Mutations of a nanobody directed at a wheat pentacotripeptide-repeat region

The nanobody covered a largely helical surface on the pentacotripeptide-repeat region of a PRORP domain-containing protein from wheat (Triticum aestivum), where aromatic and aliphatic side chains lay beside charged ones. All structures and binding effects described here were computed, and none was measured.

Target sequence: MMEHNGLTPDEQSYTVLTGALCKAGRREEAYSFLVRKGVPLTKIQYTTLIDGFSKAGNSDIAAALIESMVSEGCTPDKYTYSVLLHALCKQKKLREAFPILDQMTQRGIKCTTVAYTTLMNEMLREGKEDRAKRMFDEMVS

Starting nanobody: QVQLQESGGGLVQAGGSLRLSCAASGNTRLRFVMGWYRQAPGKEREFVAAIFTSGTTDYADSVKGRFTISRDNAKNTVYLQMNSLKPEDTAVYYCASGPGDYWGQGTQVTVSS

The two are predicted to dock like this:
Amino acid sequence: MMEHNGLTPDEQSYTVLTGALCKAGRREEAYSFLVRKGVPLTKIQYTTLIDGFSKAGNSDIAAALIESMVSEGCTPDKYTYSVLLHALCKQKKLREAFPILDQMTQRGIKCTTVAYTTLMNEMLREGKEDRAKRMFDEMVS
Amino acid sequence: QVQLQESGGGLVQAGGSLRLSCAASGNTRLRFVMGWYRQAPGKEREFVAAIFTSGTTDYADSVKGRFTISRDNAKNTVYLQMNSLKPEDTAVYYCASGPGDYWGQGTQVTVSS
């Protein structure tokens, strides 16, 4: 079963293994494995880790990974942020989502439609109609 | 921000032991994983060992079975117990934390034959 010990050097194999480890709840192994390979992580590898930590409730770790991604010259995209924003909404951490949205605006990155809709629905549920409208305006601009 | 300060380095005979310490302060989320790297003269910095807040550990093959990493979360300190030291373990040892790219100043370990 070489695929279970098959930490191959090519980037596609690293990405597949990272996803599998995150799905199995072995996010720390995925992180260590990628860092040890000695080359910069790809956008997909970062996003896979960010997704894994976000879904596990480790949103502060996921945010720190986005900062690491930027500092290493790897540009986050709307999908990178959307996995974190979606998790924050499911976890009722709306206040933690606002700094992330501000960061996206500063970088010229719009949320995915799904992420905007999820956030707007949560804002409306909490009675924050003015904020939801500003988000809608940002989405359509 | 994370501040990292190493201690415990020195000169030791081959076959001997040393225990390195790394005192950490600052943002806890940026200390999710802590570990040790080393750099020997004329070589690239290499991974030695890591420990996660969960207690999960990872080791480079070259030190597995000889080195033990541990952490005391109450004291915000990470330790590297180095046994059966060899001259090729001679290096500056750096404490590091992540996510993020935070490093200590390093502590010299010299193993004489």

Residues are numbered sequentially along each chain, without an antibody numbering scheme. Initially, the nanobody's CDR2 loop met target Glu28, Tyr31, Ser32 and Arg36, while CDR1 and CDR3 reached a hydrophobic patch formed by target Phe53, Ile61, Ala64 and Leu65. Each mutant was made from, and compared with, the best design so far, termed the reference.

(1) Mutating Pro99 to Trp in CDR3 greatly reduced predicted binding. The proline had rested against target Ala64 and Leu65, and the mutant could not be placed reliably on the target. The large indole may have been difficult to accommodate there.

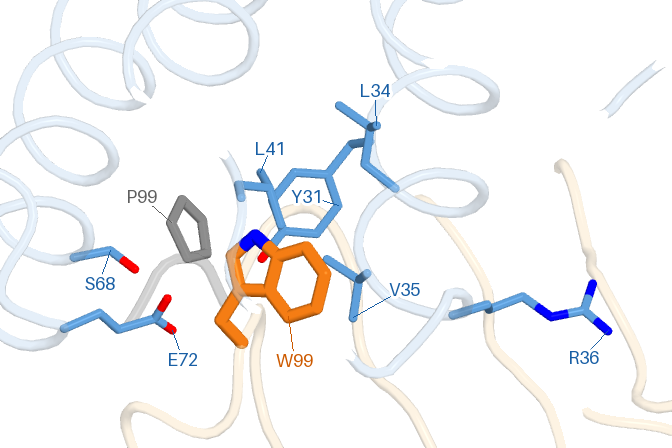
Pro99 to Trp, overlaid on the earlier pose near target Tyr31, Val35 and Glu72, with the old side chain gray, the new one orange and target residues blue. Here and below, any dashes link polar atoms that lie close in one sampled model; the text goes by what most predictions agree on, which may be fewer bonds.

(2) With Leu30 to Val in CDR1 and Pro99 to Ala, the mutant ranked far worse. Leu30 had only grazed target Ala64, whereas Pro99 had packed against both Ala64 and Leu65. No dependable binding mode emerged. Lost packing or a looser CDR3 was plausible, but the two mutations were not separated.

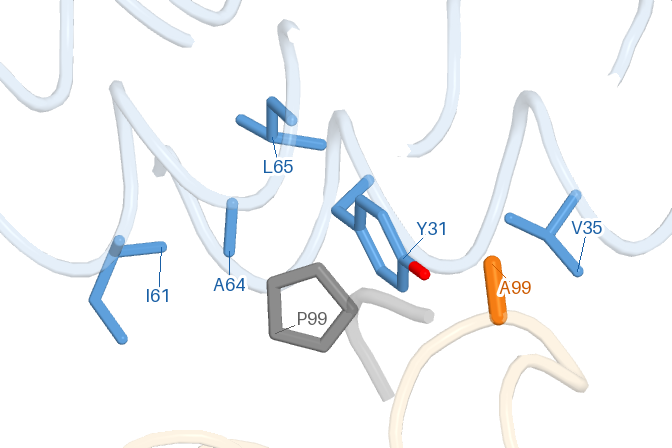
Pro99 to Ala, overlaid on the earlier pose near target Ile61, Ala64 and Leu65.

(3) Arg29 to Leu in CDR1, with Asp58 to Ser in CDR2, made the modelled interface deteriorate sharply. Arg29 had lain against target Asp60, and Asp58 had formed a hydrogen bond to target Ser32 and a salt bridge with target Arg36. The mutant's position was uncertain, possibly because both mutations removed a charge complementary to the target.

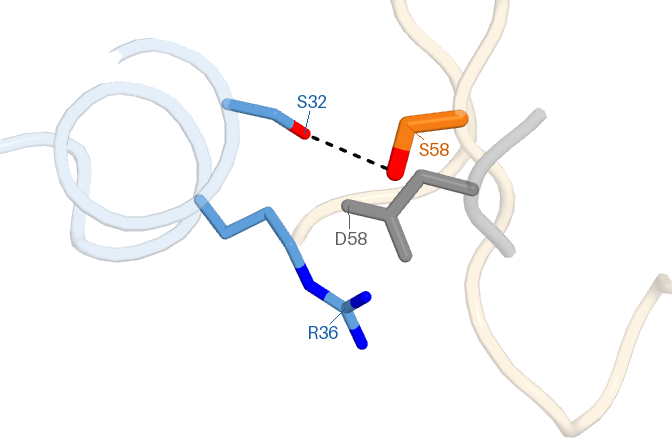
Asp58 to Ser, with target Ser32 and Arg36.

(4) The combination of Phe32 to Tyr in CDR1 and Pro99 to Tyr was far less likely to bind, by the model. Both original residues had contacted the hydrophobic patch, Phe32 at target Phe53 and Ile61, and the mutant found no well-defined placement. Extra bulk or polar hydroxyls may have disturbed this packing.

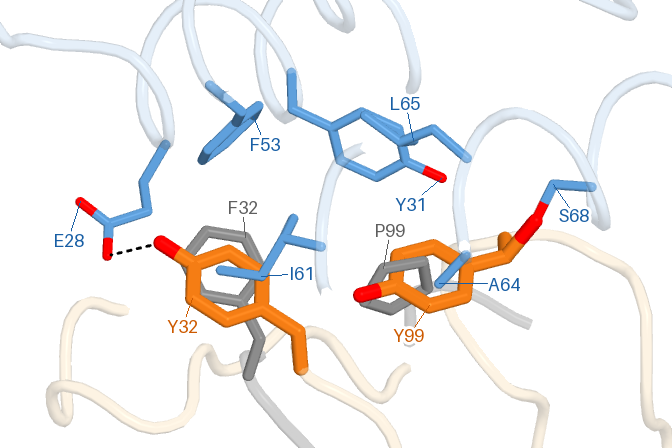
Phe32 to Tyr and Pro99 to Tyr, with target Phe53, Ile61, Ala64 and Leu65.

(5) Predicted affinity was lower for Asp58 to Gln alone, and the docking became uncertain. Glutamine can form hydrogen bonds, but it is longer and uncharged, which suggested that the aspartate's salt bridge with target Arg36 mattered.

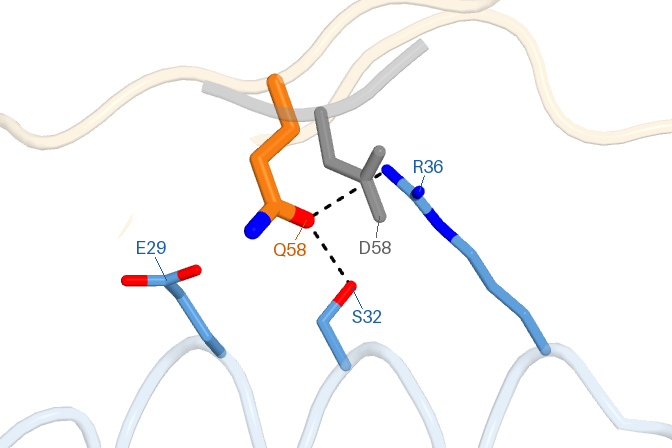
Asp58 to Gln, with target Glu29, Ser32 and Arg36.

(6) Phe32 to Tyr, now paired with Thr56 to Arg in CDR2, ranked worse. Thr56 had hydrogen-bonded to target Glu28. An arginine might in principle have paired with that acid, but the model gave no reliable complex, and its effect could not be distinguished from that of the hydroxyl added beside the hydrophobic patch.

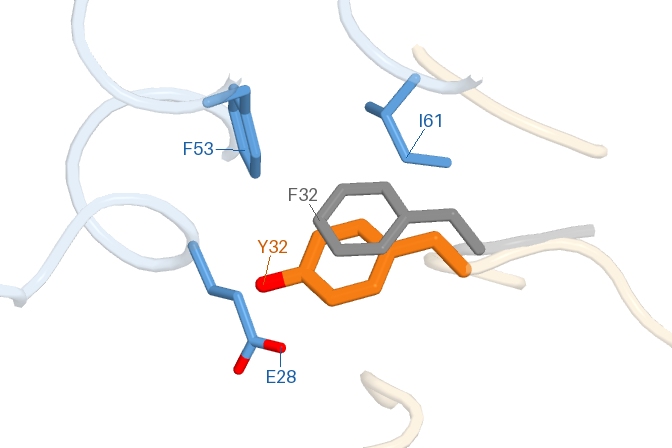
Phe32 to Tyr, overlaid on the earlier pose near target Glu28, Phe53 and Ile61.

(7) On its own, Phe32 to Leu gave much lower predicted affinity and no settled orientation. Hydrophobicity alone therefore seemed insufficient against target Phe53 and Ile61. Together with the tyrosine mutants, this pointed to a preference for a flat, wholly nonpolar ring.

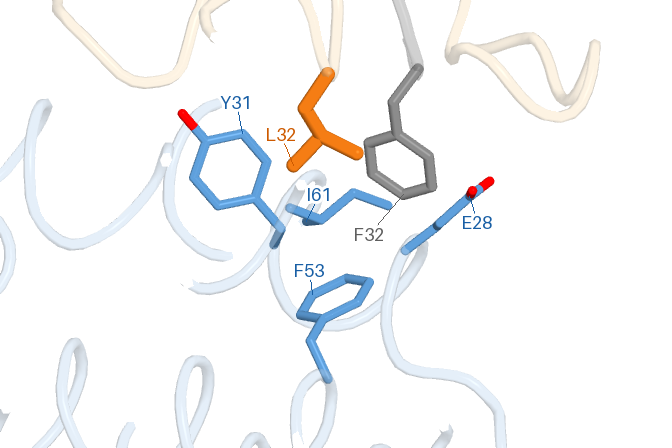
Phe32 to Leu, with target Tyr31, Phe53 and Ile61.

(8) Changing the nanobody's Thr28 to Pro in CDR1 left predicted binding essentially unchanged. Neither residue made a persistent contact with the target, and the starting design remained the reference.

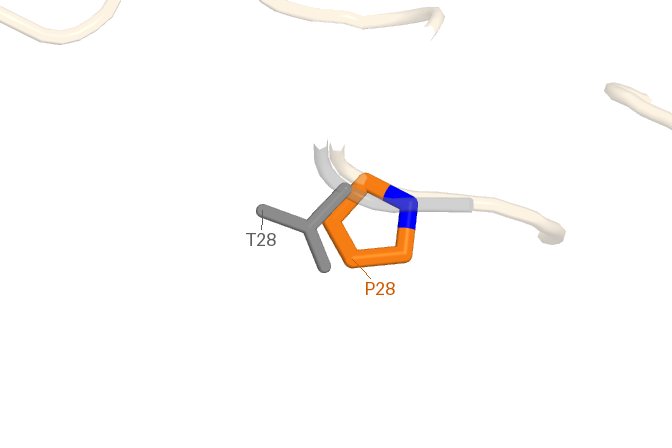
Thr28 to Pro, with no target residue near enough to be drawn.

(9) Asp58 to Val and Tyr59 to Asp, both in CDR2, reduced predicted binding. Tyr59 had only brushed target Arg36, while Asp58 had supplied the salt bridge. The mutant lacked a credible placement, so an acid one position along apparently did not substitute for the original.

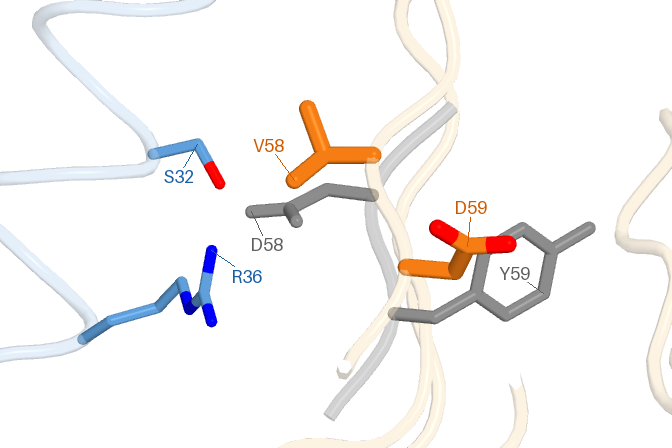
Asp58 to Val and Tyr59 to Asp, with target Ser32 and Arg36.

(10) The modelled interface improved with Thr56 to Val and Pro99 to Lys, and this mutant became the reference. Val56 packed against target Glu28 in place of the threonine's hydrogen bond. Lys99 exchanged the proline's contacts for packing on target Val35, a backbone hydrogen bond to Tyr31 and a salt bridge with Glu72. The nanobody's Phe32 also gained contact with target Ala64, and its Arg29 with target Ala63. A flexible chain ending in a positive charge could explain why lysine fared differently from the earlier replacements, although Val56 may have contributed.

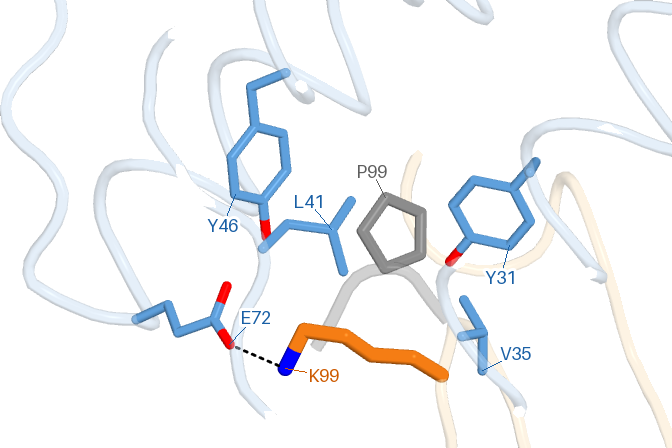
Pro99 to Lys, with the earlier binder overlaid on the new pose near target Tyr31, Val35 and Glu72.

(11) Arg29 to Asp together with Leu30 to Arg ranked far worse. In the new reference, Arg29 lay on target Ala63 and Ala64 and formed a salt bridge with Glu67, while Leu30 made only marginal contact. The mutant could not be docked with confidence. Charge reversal beside target Glu67 was a possible cause, which the neighboring arginine evidently did not offset.

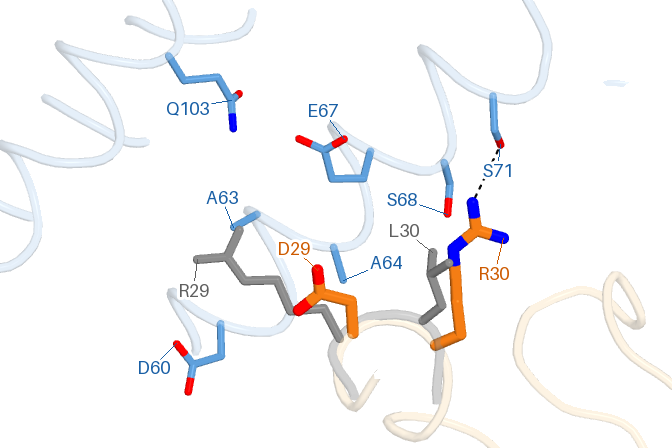
Arg29 to Asp and Leu30 to Arg, with target Asp60, Ala63, Ala64 and Glu67.

(12) Val33 to Tyr in CDR1 gave higher predicted affinity and was carried forward. The valine had touched only target Tyr31. The tyrosine kept that contact, extended to target Ser32 and Val35, and hydrogen-bonded to the serine, against which the nanobody's Phe52 also gained packing. The larger side chain probably filled space that valine had left open.

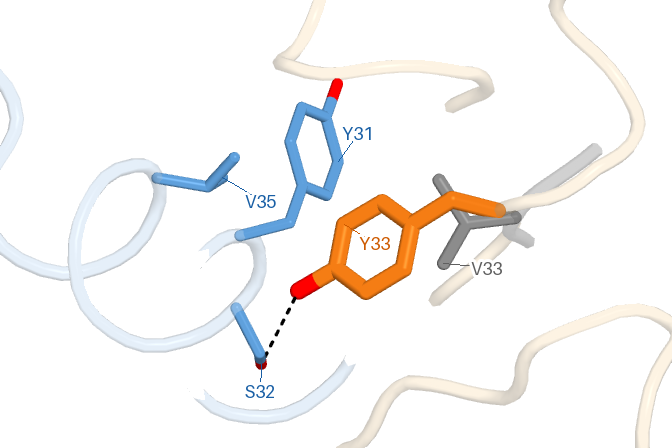
Val33 to Tyr, with target Tyr31, Ser32 and Val35.

(13) For Arg29 to Val with Asp101 to Leu in CDR3, predicted binding was greatly reduced. Val29 still touched target Ala64 but lost Ala63 and the salt bridge with Glu67. Leu101 lay against target Ser71 without the aspartate's hydrogen bond. Either lost polar interaction could have contributed.

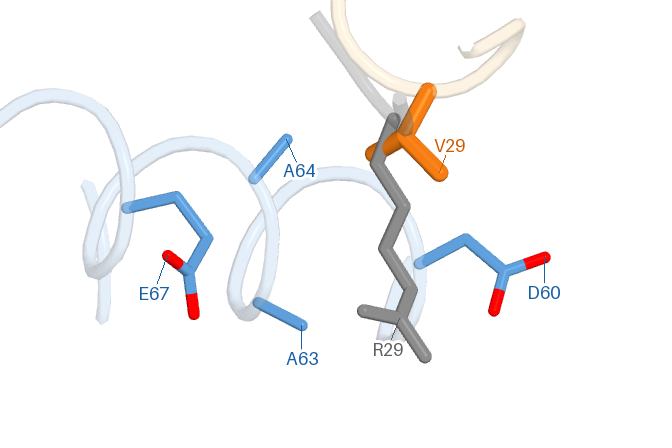
Arg29 to Val, with target Asp60, Ala63, Ala64 and Glu67.

(14) Ser54 to Asp in CDR2 and Asp101 to Glu produced a mutant more likely to bind, by the model, and it replaced the reference. Asp54 packed against target Glu28 instead of hydrogen-bonding to it, and Glu101 gave up the bond to target Ser71 and lay near Glu72. Lys99 gained packing on target Tyr31, but Arg29 lost its contacts, including the salt bridge. Since both mutations also placed like charges together, the contacts did not explain the gain.

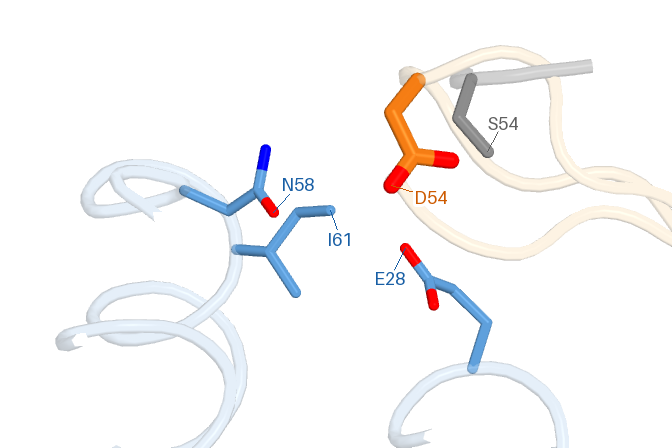
Ser54 to Asp, with target Glu28, Asn58 and Ile61.

(15) The modelled interface deteriorated markedly with Val56 to Gly. Glycine made no lasting target contact where valine had packed on Glu28. Asp54 also lost its packing on that residue, and Phe52 its packing on target Ser32, suggesting that a side chain at position 56 helped to seat the whole of CDR2.

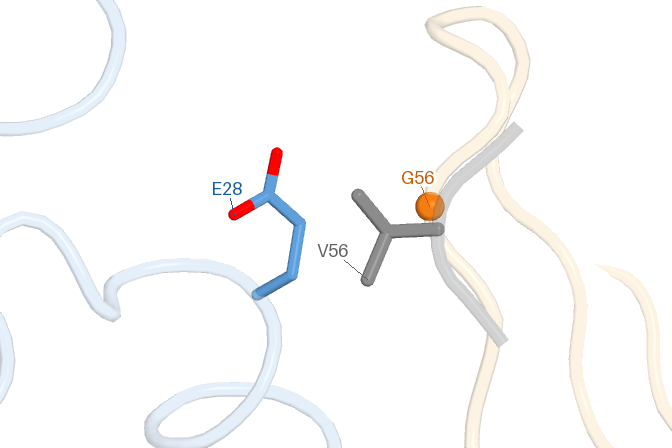
Val56 to Gly, with target Glu28.

The best design was therefore mutant 14, which carried Val33 to Tyr, Ser54 to Asp, Thr56 to Val, Pro99 to Lys and Asp101 to Glu. It ranked far better than the starting nanobody, and its interface was predicted with confidence.

Final nanobody: QVQLQESGGGLVQAGGSLRLSCAASGNTRLRFYMGWYRQAPGKEREFVAAIFTDGVTDYADSVKGRFTISRDNAKNTVYLQMNSLKPEDTAVYYCASGKGEYWGQGTQVTVSS

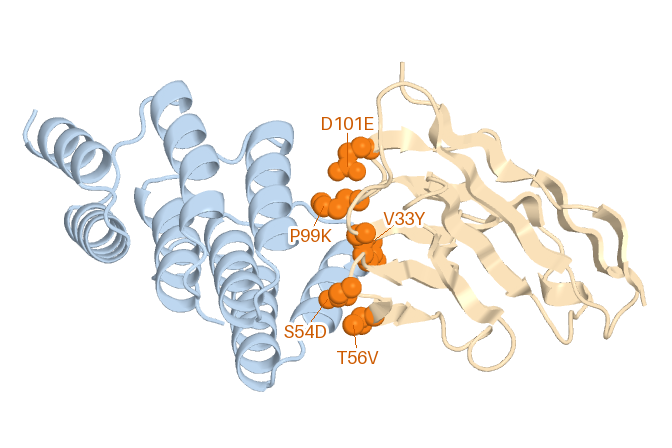
The final complex, with the target pale blue, the nanobody pale orange and side chains differing from the start as orange spheres.

Overall, the predictions favored an aromatic center flanked by complementary charges. The nanobody's Phe32 packed on target Tyr31, Ile61, Ala64 and Leu65, while its Tyr33 and Phe52 covered target Tyr31 and Ser32. On one side, Asp58 paired with target Arg36, supported by packing from framework Phe47. On the other, Lys99 reached target Glu72, although it was only tested alongside Val56. Position 56 was best served by a compact side chain able to rest on target Glu28. The acids at positions 54 and 101 were favored as a pair, for unclear reasons.

The predictions argued against leucine at position 32, tryptophan at 99, glycine at 56 and loss of the charge at 58. Tyrosine at 32 and replacement of Arg29 also ranked worse whenever tried, but always in double mutants, and the arginine's salt bridge was absent from the best design, so these cautions were less certain.